Designing a nanobody against an HTH arsR-type domain-containing protein

The site on this HTH arsR-type domain-containing protein poses a problem of mixed chemistry. Its helices and loops set charged groups beside hydrophobic ones, and a binder has to fit that surface while making up for the water it strips from polar atoms. The binder here is a nanobody, and each variant is made from the best design so far, called the template. All structures and binding outcomes are computed, and none is measured.

Target sequence: MDQKAVMIQEISSFFKVLGDKTRLSLLFLLEEESRNVSELAQALGMEQSAVSHQLKVLKDAKIVKSNRQGKSNYYSLDDGHIFTLLKQVRDHIQEDA

Starting nanobody, numbered sequentially rather than by an antibody scheme: QVQLQESGGGLVQAGGSLRLSCAASGRTSSLIAMGWFRQAPGKEREFVTAINLDFDSANYADSVKGRFTISRDNAKNTAYLQMNSLKPEDTAVYYCAGRDLFKRRRGGAYDYWGQGTQVTVSS

Predicted complex (target, then binder):
């Protein structure tokens, strides 16, 4: 498989992870500040186990990261590239709004 | 841009039941979650429950798990709170709240609030 075909497959897989309304909702909450599972679950009206599962999908895809603070894991966007991507997409969607 | 109106509050004896309703109007397509908070006299407003409008999931405060059930009717843009096995400590003003998909809120706060409905549980 040539390098261009591998890159296209990887980009496609990345966007499939992002192309979920629940996962995007989590990312928008994390854009402002790091949060733990309980806070995210309350903000979205979801069971904590459902939020944890979605965060694991995002973490495995290197879209979010976790950091332990006391007894809780706090989540945030993995790096500045993820933040920039979300901002650009949101700006584009809101261009005519 | 979203208006919320609660109904169904009142006086009930301990062990009794009440059903609260919250009707949403306006630009409701922007809502991701609807929920209920409550505030007893002299106390801070506390989270009770919320339901996600796009996912089959709900979140409950520990103090109400097993006694309260949140549900929704998407056709009417209405959320319901069924309150069973009520206790005097459930006495409070209950506020319907809504979370907007696109608004930013520090601390994960909800964006839209109703005027509140009084629930009083007598012993």
């Amino acid at each position: 498989m040539d390098q261009k075909a591998v890159m296209i497959q990887e980009i496609s897989s990345f966007f499939k992870v992002l192309g979920d309304k629940t996962r995007l909702s989590l990312l928008f909450l994390l854009e402002e500040e790091s949060r733990n599972v309980s806070e995210l679950a309350q903000a979205l009206g979801m069971e904590q186990s459902a939020v944890s599962h979605q965060l694991k999908v995002l973490k495995d895809a290197k879209i979010v990261k976790s950091n332990r603070q006391g007894k809780s894991n706090y989540y945030s966007l993995d790096d500045g590239h993820i933040f920039t991507l979300l901002k650009q997409v949101r700006d584009h969607i809101q261009e005519d709004a | 841009q979203v208006q919320l109106q609660e109904s169904g509050g009142g006086l009930v004896q301990a062990g009794g039941s009440l059903r609260l309703s919250c009707a949403a109007s306006g630009r409701t397509s922007s809502l991701i979650a609807m929920g209920w908070f409550r505030q007893a006299p002299g106390k801070e407003r506390e989270f009770v429950t919320a339901i996600n409008l796009d996912f089959d999931s709900a979140n409950y405060a520990d103090s109400v798990k097993g006694r309260f059930t949140i549900s929704r009717d998407n056709a009417k843009n209405t959320a319901y709170l069924q309150m069973n096995s009520l206790k005097p400590e459930d006495t409070a003003v209950y506020y319907c709240a809504g979370r907007d998909l696109f608004k930013r809120r520090r601390g994960g706060a909800y964006d839209y609030w109703g005027q509140g409905t009084q629930v009083t549980v007598s012993s």

The first variant, S to T at position 57 with R to V at position 104, is predicted to bind worse and is dropped. In CDR3, a salt bridge to target E32 gives way to simple packing. In CDR2, either residue at position 57 only grazes target G45, M46 and E47, but neighbouring A58 loses its backbone hydrogen bond to target G45. Either edit could be responsible.

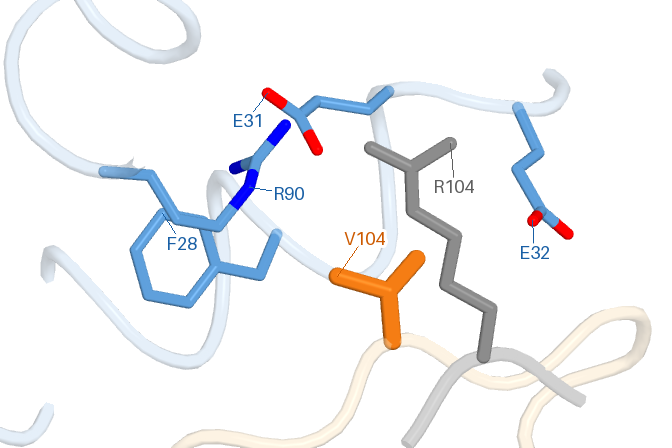
R to V at position 104 near target F28, E31, E32 and R90, with the old side chain gray, the new one orange and target residues blue. Dashes in these pictures mark polar contacts in a single prediction; the description keeps to bonds found in a majority of the models.

With D to Y at position 54, predicted binding is greatly reduced. Binder D54 in CDR2 lies against target K21 and forms a salt bridge with it, whereas the variant cannot be placed reliably. Lost charge and added bulk may both matter.

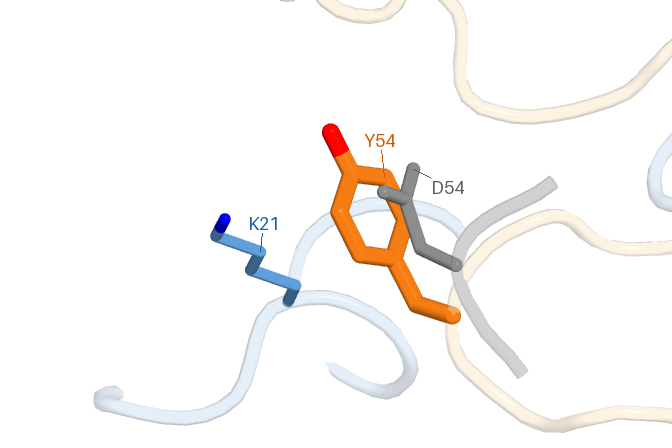
D to Y at position 54, with target K21.

For I to F at position 32 with A to M at position 50, the short version is much worse predicted binding. Binder I32 skims target K21, S25 and L44, and binder A50 skims target Q42 and G45. Both replacements are larger and may crowd the interface, but there is no dependable structure to check.

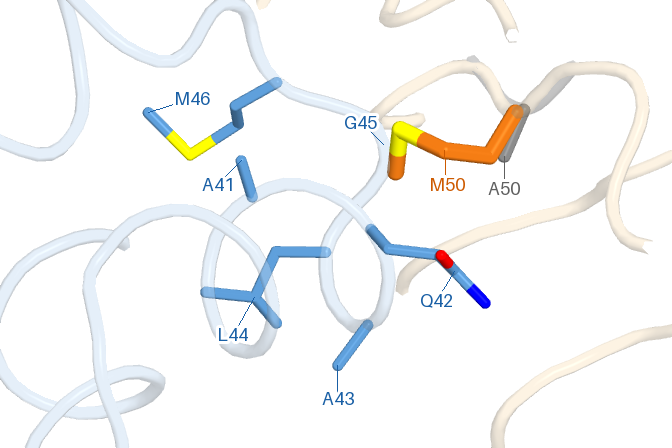
A to M at position 50, laid onto the earlier design's pose, with target A41 through M46.

Predicted affinity for D to L at position 54 declines from the template. Leucine gives up the salt bridge to target K21 and only brushes target S25, while several other contacts rearrange. Both uncharged replacements fare worse, which suggests that the negative charge is useful.

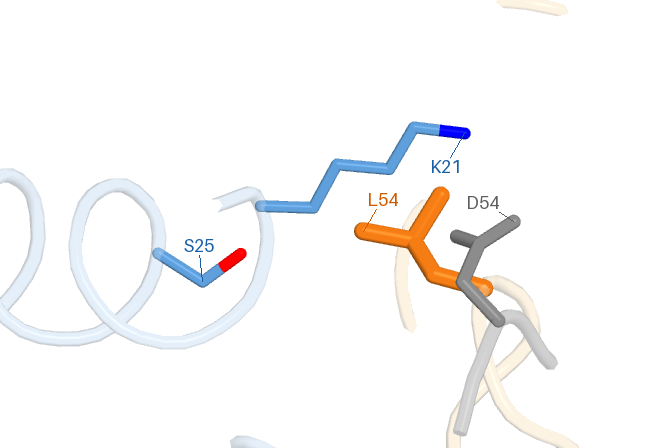
D to L at position 54, with target K21 and S25.

The model says S to V at position 57 greatly weakens the interface. Serine sits lightly against the target loop from G45 to E47, and valine yields no trustworthy complex. Like the earlier threonine, valine branches close to the backbone, which may fit poorly here.

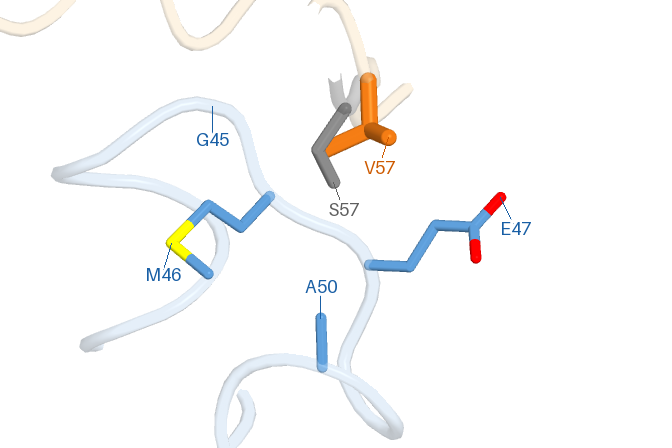
S to V at position 57, with target G45, M46, E47 and A50.

The variant with N to G at position 52 is expected to bind worse and is set aside. Binder N52 hydrogen-bonds to the backbone of target L44 and G45 and rests against G45 and M46. Glycine still makes backbone bonds to that stretch but loses the packing, a plausible source of the decline.

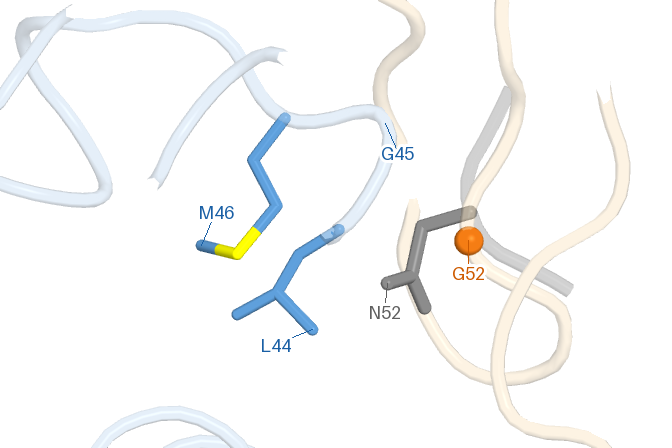
N to G at position 52, with target L44, G45 and M46.

With R to A at position 99, predicted binding is enhanced, and this variant becomes the template. The CDR3 arginine lies against target L29 and A43, while alanine only just reaches A43. Less contact does better here, possibly because a bulky charged group no longer sits on a hydrophobic patch.

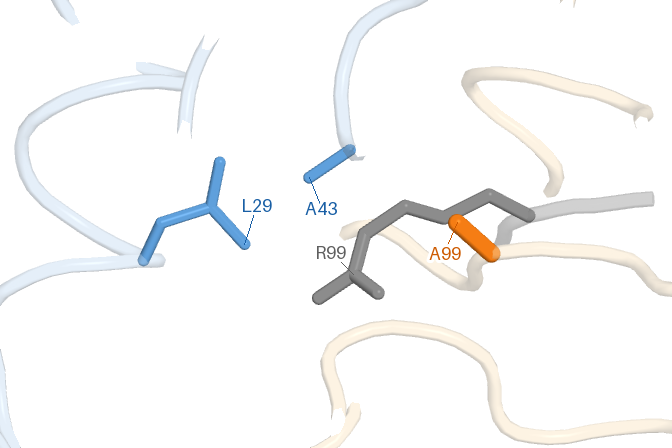
R to A at position 99, with target L29 and A43.

For I to L at position 32 with G to M at position 107, the forecast is much worse binding. In the template, binder I32 leans on target L44, and the backbone of binder G107 hydrogen-bonds to target E33 and R35. The variant has no reliable placement, and the effects of the two edits cannot be separated.

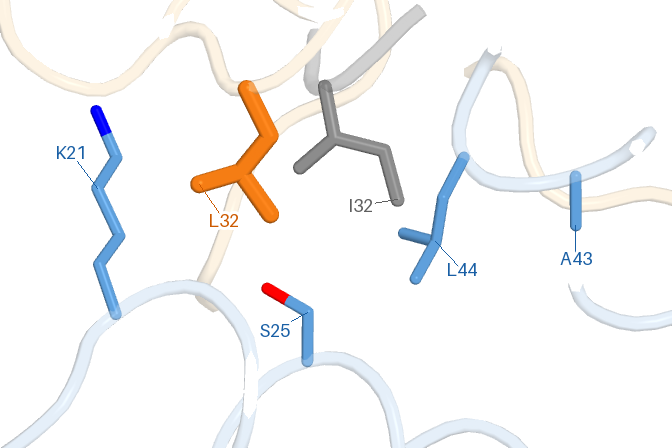
I to L at position 32, with target K21, S25, A43 and L44.

Computed affinity for F to W at position 102 shows no real departure from the template, so phenylalanine stays. Tryptophan keeps the backbone hydrogen bond to target R90 and adds packing against R90 and Q94. Covering these polar side chains apparently earns little.

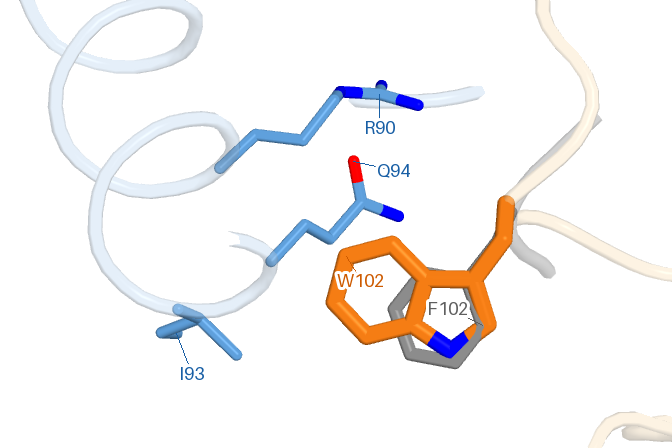
F to W at position 102, with target R90, I93 and Q94.

The model says R to P at position 105 weakens the interface. Binder R105 rests on target L29, whereas proline only grazes target E32, and binder G107 loses its hydrogen bonds to target E33 and R35. Proline restricts the backbone and may pull CDR3 away from these contacts.

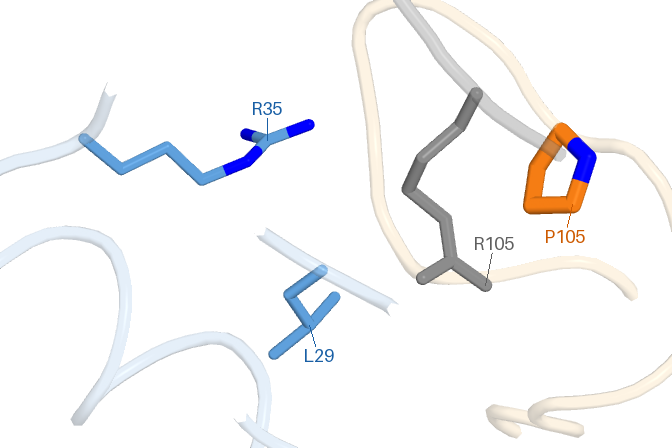
R to P at position 105, with target L29 and R35.

The variant combining A to R at position 99 with A to E at position 109 is predicted to bind worse and is dropped. Arginine returns to target L29, while glutamate loses the packing of binder A109 on target A43 and finds no steady partner. Several CDR2 contacts also go, though others appear. Charge may be unwelcome at this patch, but neither edit is isolated here.

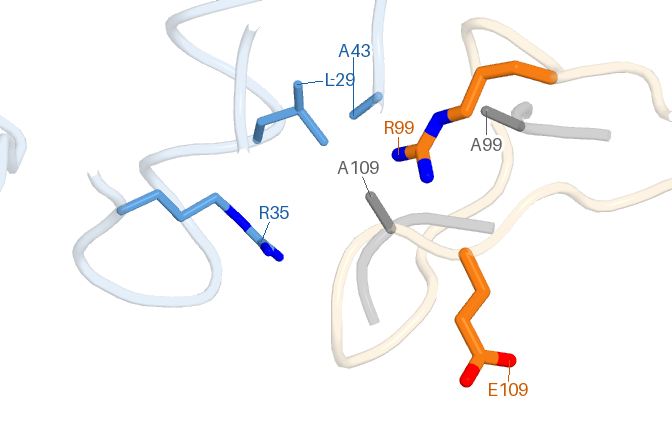
A to R at position 99 and A to E at position 109, with target L29, R35 and A43.

With A to L at position 99, modelled binding improves, giving a new template. Where alanine grazes only target A43, leucine lightly meets L29, A43 and L44, and binder L101 gains packing on target L29. A better hydrophobic fit seems to outweigh the loss of the binder's I32 packing and G107 hydrogen bonds.

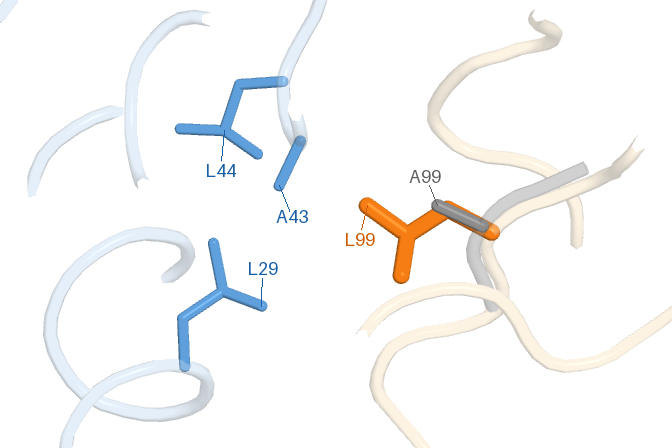
A to L at position 99, with target L29, A43 and L44.

For L to H at position 101, the short version is far worse predicted binding. Leucine sits against target S25 and L29, but histidine only brushes target F28. The flat, more polar ring is probably a poor substitute on this largely hydrophobic helix face.

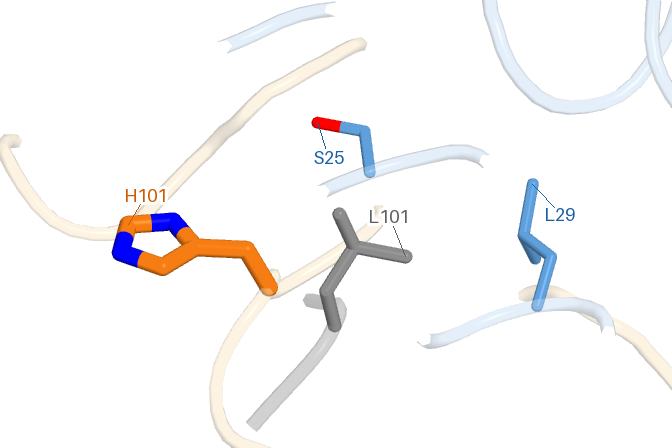
L to H at position 101, with target S25 and L29.

Predicted affinity for F to W at position 102, now on the L99 template, is about level, and the edit is not kept. The ring trades contact with target F28 for contact with target R90 and I93, apparently an even exchange.

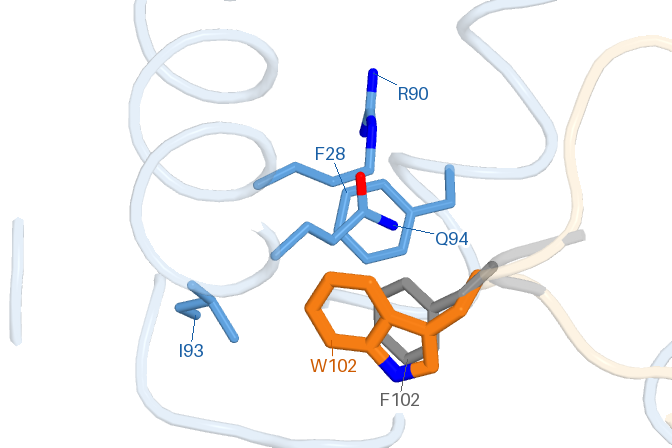
F to W at position 102, with target F28, R90, I93 and Q94.

The model says L to Y at position 99 weakens the interface severely. Tyrosine makes fuller contact with target L29 and A43 than leucine does, but binder S57 loses its hydrogen bond to the backbone of target G45. Other contacts are gained, so contacts alone do not explain so large a drop. The ring may be too bulky or its hydroxyl poorly placed.

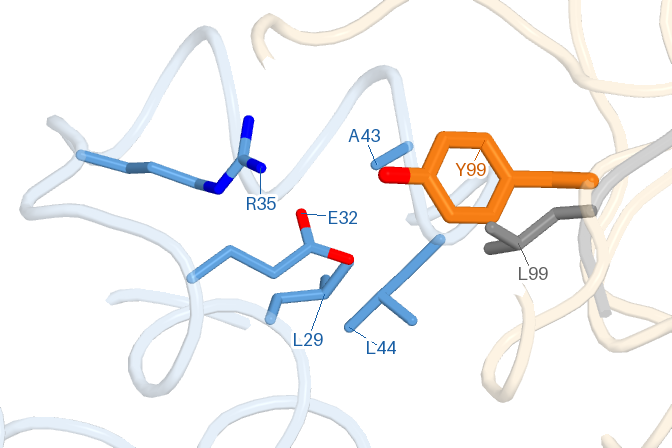
L to Y at position 99, with target L29, E32, R35, A43 and L44.

The variant with A to T at position 58 and R to P at position 105 is predicted to bind better and becomes the template. Threonine keeps alanine's backbone hydrogen bond to target G45. Proline makes no steady contact, but it removes a positive charge close to target R35, which may ease repulsion. The contacts lost in the earlier proline variant are already absent from this template, so proline may now cost less. Neither edit can be credited alone.

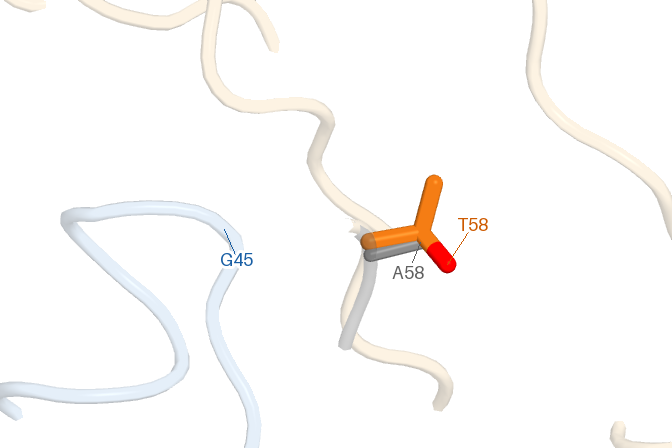
A to T at position 58, with target G45.

With L to Q at position 101, predicted binding is sharply reduced. Leucine covers target S25, F28 and L29, whereas glutamine merely skims K21 and F28. Binder F102 also loses its packing on target F28 and R90. As with histidine, a polar replacement seems to dislodge a hydrophobic anchor.

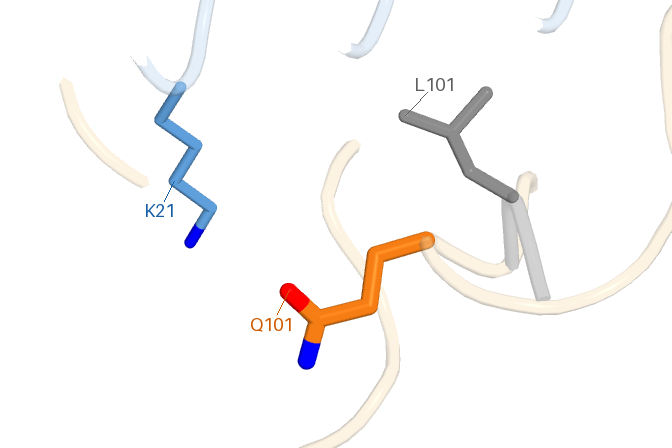
L to Q at position 101, with the old binder laid onto the new pose beside target K21.

For F to W at position 102 on the current template, the forecast is little change in binding, and phenylalanine stays. Tryptophan keeps contact with target R90 and swaps F28 for I93 and Q94, again without evident benefit.

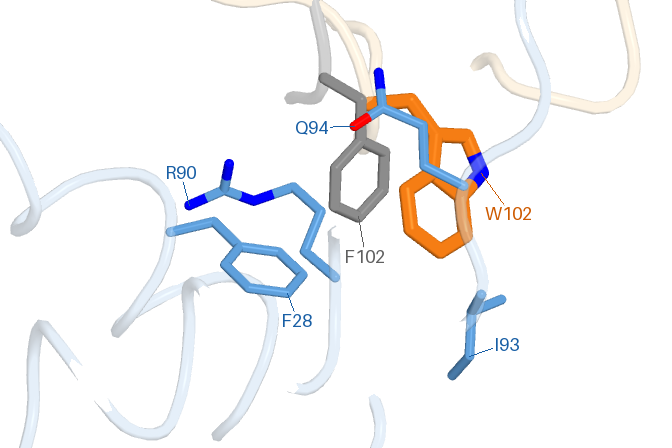
F to W at position 102, with target F28, R90, I93 and Q94.

The best design overall carries A to T at position 58, R to L at position 99 and R to P at position 105. It is predicted to bind far better than the start, and its interface is modelled with confidence.

Final sequence: QVQLQESGGGLVQAGGSLRLSCAASGRTSSLIAMGWFRQAPGKEREFVTAINLDFDSTNYADSVKGRFTISRDNAKNTAYLQMNSLKPEDTAVYYCAGLDLFKRPRGGAYDYWGQGTQVTVSS

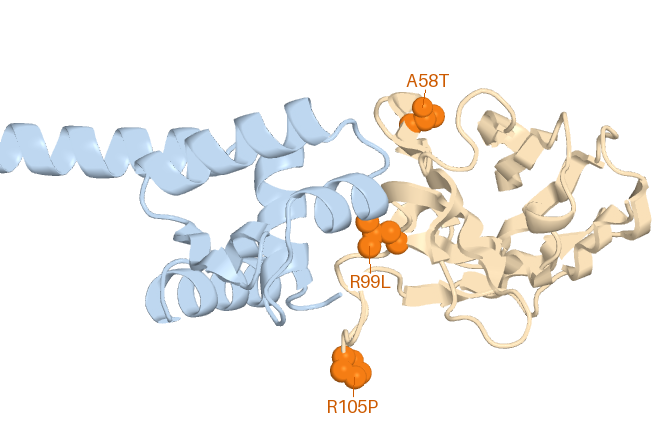
The final complex, with the target pale blue, the binder pale orange and side chains that differ from the start as orange spheres.

The predictions favor a binder that meets the target's backbone from A43 to M46 with hydrogen bonds and its hydrophobic patch with nonpolar side chains. Binder N52, S57, N59, Y110 and the backbone of T58 supply the hydrogen bonds, with A33 and F47 packing alongside. Binder D54 pairs with target K21, and binder R104 with target E31. On the hydrophobic side, the predictions favor leucine at binder position 99, near target L29, A43 and L44, and at position 101, against target S25, F28 and L29. Either phenylalanine or tryptophan serves at position 102.

They disfavor removing the binder's acid at position 54 or side chain at 52, and likewise valine at 57, arginine or tyrosine at 99, and polar residues at 101. Proline at 105 depends on context, and is favored only in the design that also carries T58 and L99.